# Mutations in a nanobody designed against a DUF4878 domain-containing protein

The target is a DUF4878 domain-containing protein.

Target sequence: MKTLKSVALGVCLFLACTVAKANKISDDKSASPYFAINTYVDAVSRGKVADLESVIDKTAKFSMLRGKNLISFDKTEMVNFANENANTEQACTVTSSIVSTNTDVTVARVDMQYDGFVRSNYVTLTNTGSGWKITNVYSVFK

Starting nanobody: QVQLVETGGGLVQPGGSLRLSCTASGFTIKYAPMTWYRQAPGKQRELVAVILPLGSLTNYTDSVRGRFTISRDNTKNMVYLQMNSLKPEDTAVYYCNVNNRNSWGQGTQVTVSS

In silico complex, binder last:
Amino acid sequence: MKTLKSVALGVCLFLACTVAKANKISDDKSASPYFAINTYVDAVSRGKVADLESVIDKTAKFSMLRGKNLISFDKTEMVNFANENANTEQACTVTSSIVSTNTDVTVARVDMQYDGFVRSNYVTLTNTGSGWKITNVYSVFK
Amino acid sequence: QVQLVETGGGLVQPGGSLRLSCTASGFTIKYAPMTWYRQAPGKQRELVAVILPLGSLTNYTDSVRGRFTISRDNTKNMVYLQMNSLKPEDTAVYYCNVNNRNSWGQGTQVTVSS
Repeated sequence: MKTLKSVALGVCLFLACTVAKANKISDDKSASPYFAINTYVDAVSRGKVADLESVIDKTAKFSMLRGKNLISFDKTEMVNFANENANTEQACTVTSSIVSTNTDVTVARVDMQYDGFVRSNYVTLTNTGSGWKITNVYSVFK
Repeated sequence: QVQLVETGGGLVQPGGSLRLSCTASGFTIKYAPMTWYRQAPGKQRELVAVILPLGSLTNYTDSVRGRFTISRDNTKNMVYLQMNSLKPEDTAVYYCNVNNRNSWGQGTQVTVSS
């Protein structure tokens, strides 16, 4: 009688572990900076904007230098602009690299190579209470 | 190789309007930020307006906000500056520019005189 009861308990325990792991998978998107980086790349290069708002911190700034003038836009402005340009696939080659990373902050460089110039985006991601979010982007055109 | 040609300047009365055009060649403007600058006699060249790649997100220097409108036509490779409610202090040579300070056109003169 002990053997049948032991098998039944083992099966129930196995199923509980499987369900718990499946539920955790859905939360892993914000557990690393790479989802936010890839979401940014998809938005700016291909106009795939569905997840863009979710990976940007509410206080984020998007900046570029024009001569000696710093031009900045906030989250609302950039998300609206991205939505206006949804599904626009740009004629560029994209490369990405990690400049620096630790448990709290990641800086990524996203280069968009066009005919005759490069857009380099320095993307700062911070591990917030809501997971990894974009907190700053600095774009250089050269 | 990159060439920018500004047109549409002229002499106008205070309160008048002008529309400036910038035609670009040697590159496609669609993916670059485009900027209007102006230079009054004896002054440094100053930023007037910027428009982001692709579309309509813009920024302006405070002295022209609400009076000037920058726009782009990516299919014609052109950028525009609509100037309304012109003032004598808007008198300058106007230049458009892209990413690179060394790609300047001849500019177009705007003179606002009573």

All complexes described here are computed models, and the binding outcomes drawn from them are predicted rather than measured.

(1) The first mutant carries S56G in the nanobody's CDR2, where the serine hydrogen-bonds to target E84. It outperforms the starting design in silico and becomes the parent. G56 makes no stable contact, while binder V50 gains packing against target R66 and binder L54 loses target Q90. The hydrogen bond appears dispensable, and glycine may let the loop settle more comfortably.

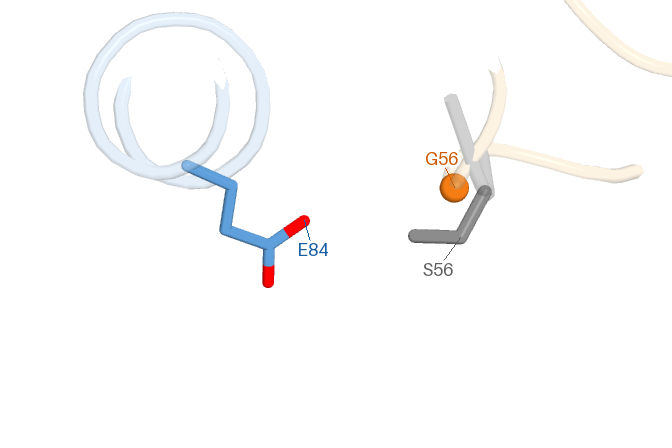
S56G beside target E84, with the old side chain in gray, the new residue in orange and the target in blue. Here and below, any dashes link polar atoms that lie close in one sampled model; the text goes by what most predictions agree on, which may be fewer bonds.

(2) L54I changes a leucine resting on target N85 and T88. N100G removes a CDR3 side chain that packs against target R66 and hydrogen-bonds to it and to the L65 and G67 backbone. Predicted binding is greatly reduced, and the parent is kept. The mutant cannot be placed reliably. Losing the hydrogen bonds is a plausible cause, but the branched isoleucine could also contribute.

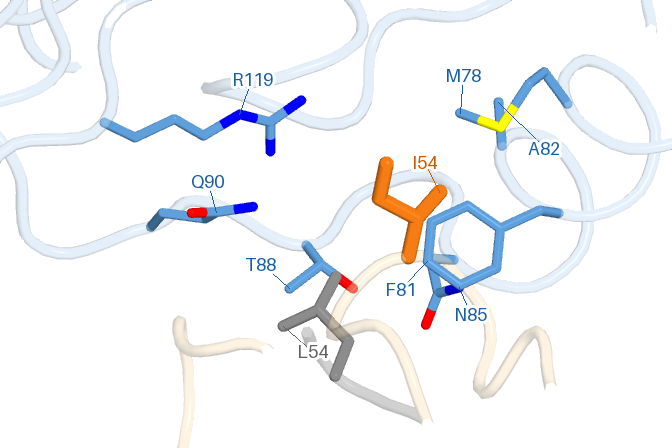
L54I, superimposed on the parent's pose, near target F81, N85, T88 and Q90.

(3) G55R replaces a CDR2 glycine that only grazes target F81 and N85. The predicted effect is strongly negative, and the mutation is dropped. No dependable binding mode emerges, so contacts cannot explain why arginine is unfavorable in this parent.

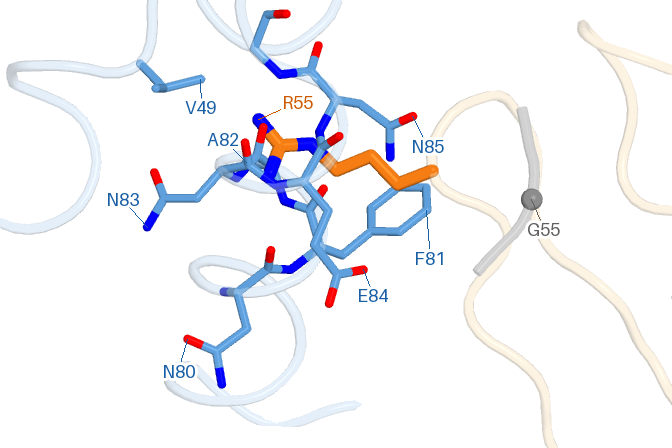
G55R, overlaid on the parent's pose, near target F81, E84 and N85.

(4) P33R alters a CDR1 proline lying against target M64, R66 and F141, and L52I a CDR2 leucine against target M64, F73 and F81. The mutant underperforms by a wide margin in silico and is discarded. Its position on the target is uncertain. Arginine may be repelled by target R66, although either mutation could be responsible.

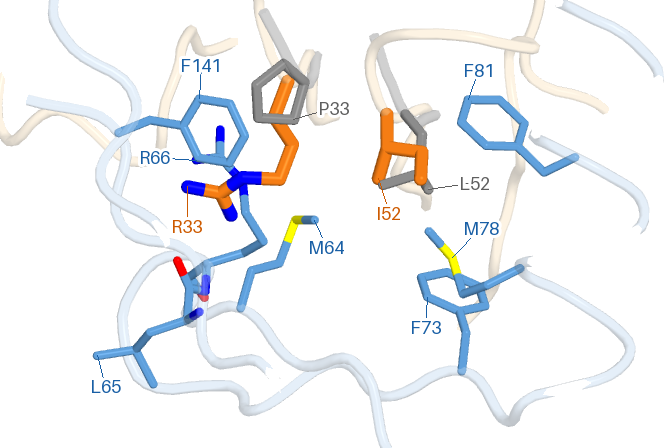
P33R and L52I, placed on the parent's pose, among target M64, R66, F73, F81 and F141.

(5) P33E puts an acid in place of the same proline, beside target M64, R66 and F141. It is predicted to impair binding and is not retained. E33 forms a salt bridge with R66 and still touches F141, but leaves M64. Binder V50 and P53 also lose their packing on target R66 and F141, respectively. The charge pair apparently does not repay the lost fit.

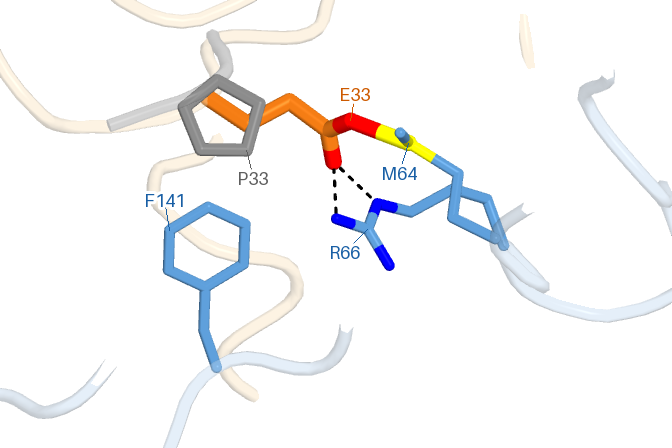
P33E with target M64, R66 and F141.

(6) L52I alone changes the leucine that meets target M64, F73 and F81. Predicted binding is sharply reduced, so the parent stands. The nanobody adopts a different pose, with I52 against target F141. Isoleucine is similarly hydrophobic but branches nearer the backbone, which suggests that the original patch selects for shape.

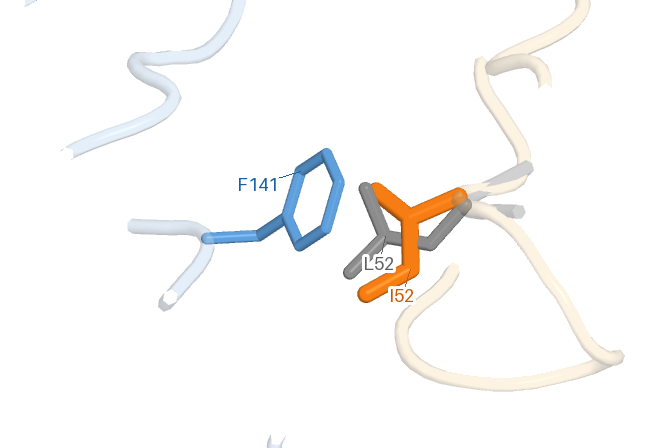
L52I near target F141, with the parent superimposed on the new pose.

(7) L57P replaces a CDR2 leucine lying on target F73, E77 and F81, and N100S shortens the asparagine bonded to target L65, R66 and G67. Predicted binding is essentially unchanged, and the parent is kept. The pose differs, however: P57 meets target R66, and S100 lightly brushes target T88 to A91. The tie therefore says little about tolerance for these mutations in the original pose.

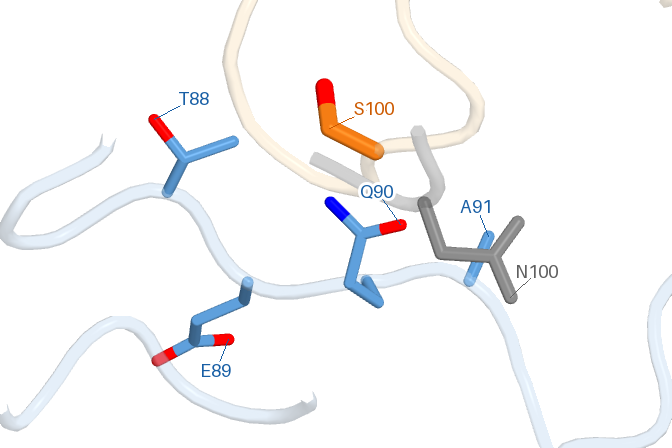
N100S near target T88, E89, Q90 and A91, with the parent overlaid on the new pose.

(8) P33D replaces the proline on target M64, R66 and F141, and N100D the asparagine on target L65, R66 and G67. Predicted binding is improved, and this mutant becomes the parent. D33 keeps the R66 and F141 packing and forms salt bridges with target R66 and R119. D100 retains R66 packing and the G67 backbone hydrogen bond, while binder N59 gains a bond to the target S72 backbone. Acids plausibly suit this basic patch, and aspartate at 33 engages R119 where glutamate does not, but neither mutation can be credited alone.

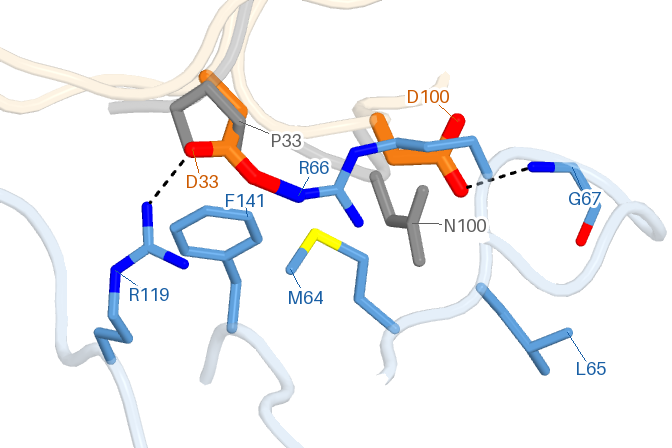
P33D and N100D with target R66, G67, R119 and F141.

(9) N99Y enlarges a CDR3 asparagine that sits against target F141. The mutation is expected to hurt binding severely and is rejected. No reliable pose is obtained. The tyrosine ring may be too bulky for the space beside F141.

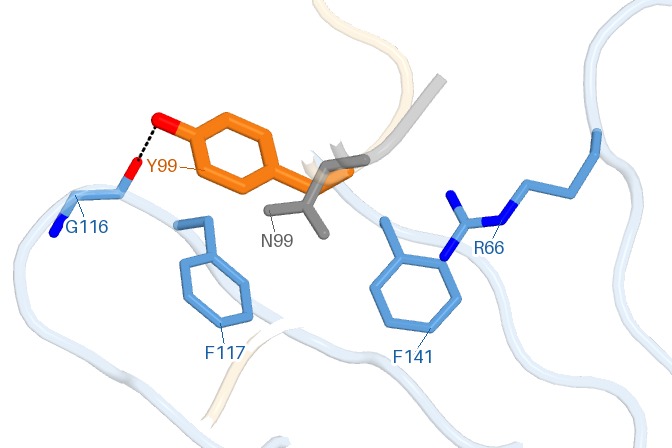
N99Y with target R66, G116, F117 and F141.

(10) T35D changes a CDR1 threonine at the fringe of target R66, and G55R the glycine skimming target F81 and N85. The predicted effect is positive, and both mutations pass into the parent. D35 packs against R66 and forms a salt bridge with it, and binder framework residue L47 also gains R66 contact. R55 lies against N85 and hydrogen-bonds to it through its own backbone. Since G55R alone is unfavorable in mutant 3, the added acids may secure a pose that accommodates it, although T35D is not tested separately.

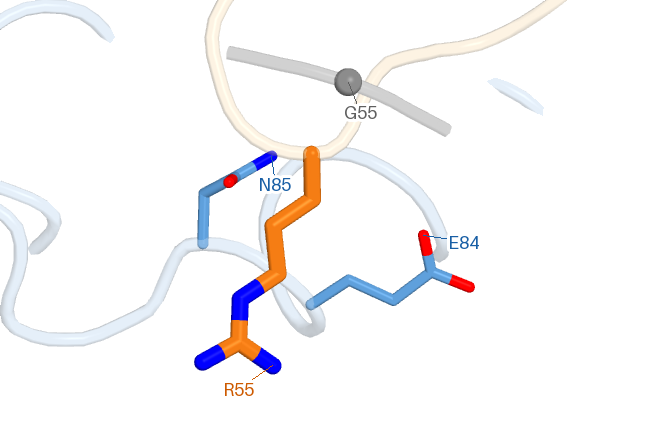
G55R beside target E84 and N85.

(11) R55N replaces the arginine on target N85, and L57N the leucine on target F73, E77 and F81. Together they are predicted to impair binding greatly, and neither is kept. N55 preserves the backbone hydrogen bond but not the packing. N57 still touches F73 and F81 and bonds to the E77 backbone. A polar amide is probably a poor partner for these aromatic rings, and the lost N85 packing may add to the cost.

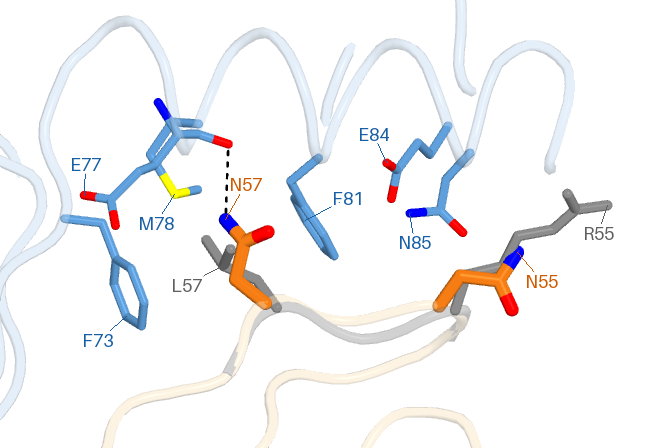
R55N and L57N with target F73, E77, F81 and N85.

(12) T58S trims a CDR2 threonine in marginal contact with target F73, and N99E changes the asparagine now against target F117 and F141. The mutant underperforms in silico, leaving the parent in place. Both new residues keep those contacts, but binder Y31 loses its hydrogen bond to the target A91 backbone, and binder D35 its packing on target R66. A charge beside the phenylalanines may be unfavorable, though T58S could share the blame.

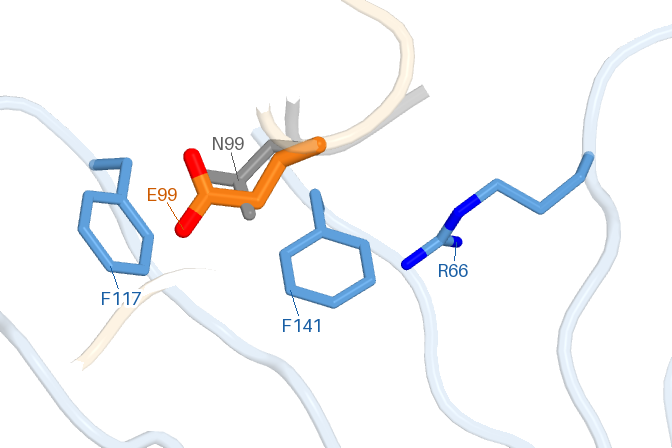
N99E with target R66, F117 and F141.

(13) D35G removes an aspartate salt-bridged to target R66, and D100E lengthens one that contacts target R66 and the G67 backbone. Predicted binding is much reduced, and the parent is retained. G35 has no lasting contact, whereas E100 reproduces the aspartate's interactions. The missing salt bridge is thus the likelier cause.

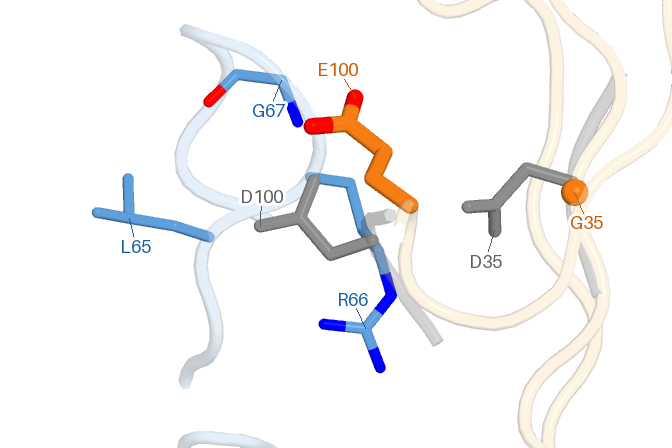
D35G and D100E with target L65, R66 and G67.

(14) D33S replaces the acid that pairs with target R66 and R119 and touches F141, and L52S the leucine on target M64, F73 and F81. The predicted effect is large and negative, so both are dropped. S33 keeps only F141, and S52 scarcely reaches F81. Salt bridges and hydrophobic packing disappear together, and new contacts from binder P53 and L54 apparently cannot compensate.

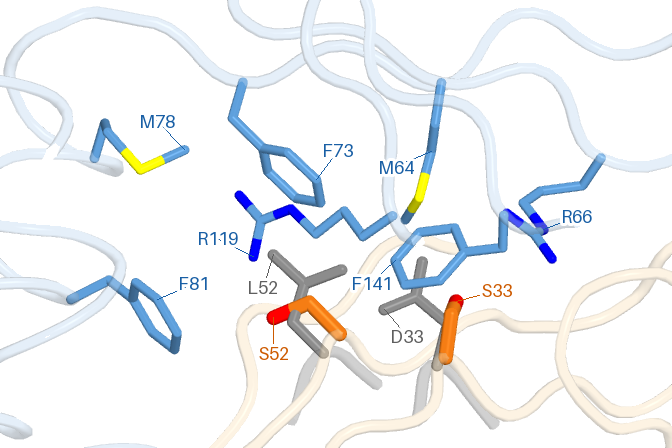
D33S and L52S among target M64, R66, F73, F81, R119 and F141.

(15) D33Y changes the same partner of target R66 and R119, and N99R the asparagine against target F117 and F141. This mutant markedly underperforms the parent in silico and is set aside. Y33 packs against target M64, R119 and F141 and makes hydrogen bonds, but the salt bridges from this position are gone. R99 brings a positive charge close to target R66. Poorer charge complementarity probably outweighs the added packing.

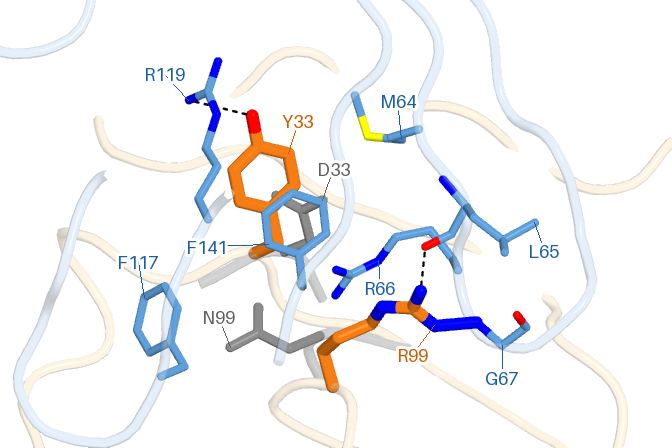
D33Y and N99R with target M64, R66, F117, R119 and F141.

(16) L54Y replaces the leucine now touching target N85, T88 and Q90. It is expected to hurt binding and is not adopted. Y54 keeps N85 and T88 but loses Q90. Binder Y31 also loses its bond to target A91, and binder R55 its packing on target N85, suggesting that the larger ring displaces nearby residues.

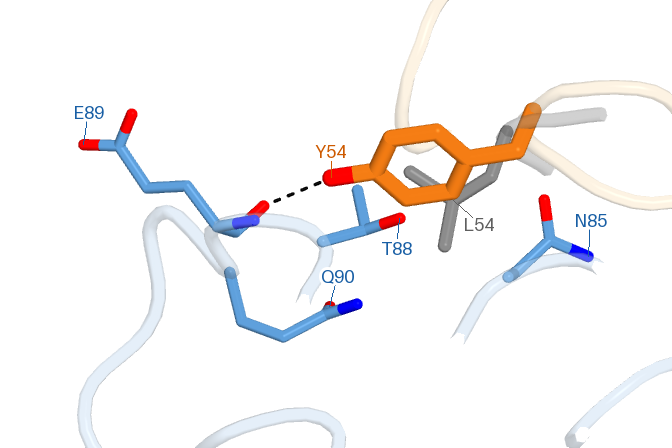
L54Y with target N85, T88, E89 and Q90.

The best design is mutant 10, which carries P33D, T35D, G55R, S56G and N100D. It far outperforms the starting nanobody in silico, and its interface is modeled with confidence.

Final nanobody: QVQLVETGGGLVQPGGSLRLSCTASGFTIKYADMDWYRQAPGKQRELVAVILPLRGLTNYTDSVRGRFTISRDNTKNMVYLQMNSLKPEDTAVYYCNVNDRNSWGQGTQVTVSS

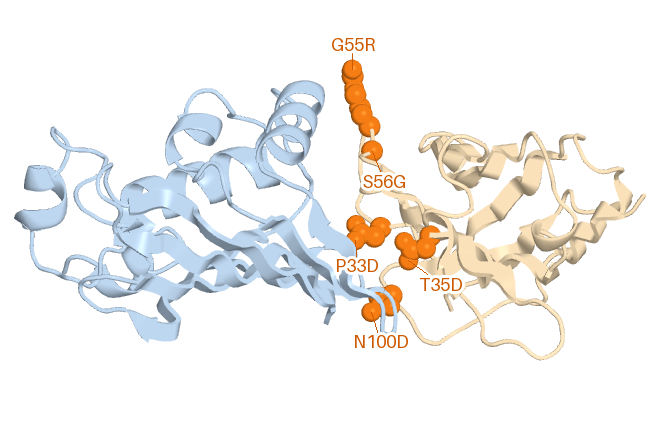
The final complex, with the target in pale blue, the nanobody in pale orange and the mutated side chains as orange spheres.

The predictions favor a binder that surrounds target R66 with short acidic side chains. Aspartates at binder positions 33 and 35 form salt bridges with it, D33 also reaches target R119, and D100 bonds to the target G67 backbone. They also favor leucines at binder 52 and 57 over the hydrophobic patch formed by target M64, F73 and F81. Around these regions, binder Y31 covers target Q90, A91 and Y114, binder L54 meets target N85, T88 and Q90, and the compact, neutral binder N99 rests on target F117 and F141. Glycine is preferred to serine at binder 56, whereas arginine at 55 is accommodated only in the acid-rich background.

The predictions disfavor isoleucine at binder 52, glutamate at 33, and tyrosine at 54 or 99. On the less direct evidence of paired mutations, they also argue against polar residues at 52 or 57, removal of the acids at 33 or 35, and added positive charge near target R66.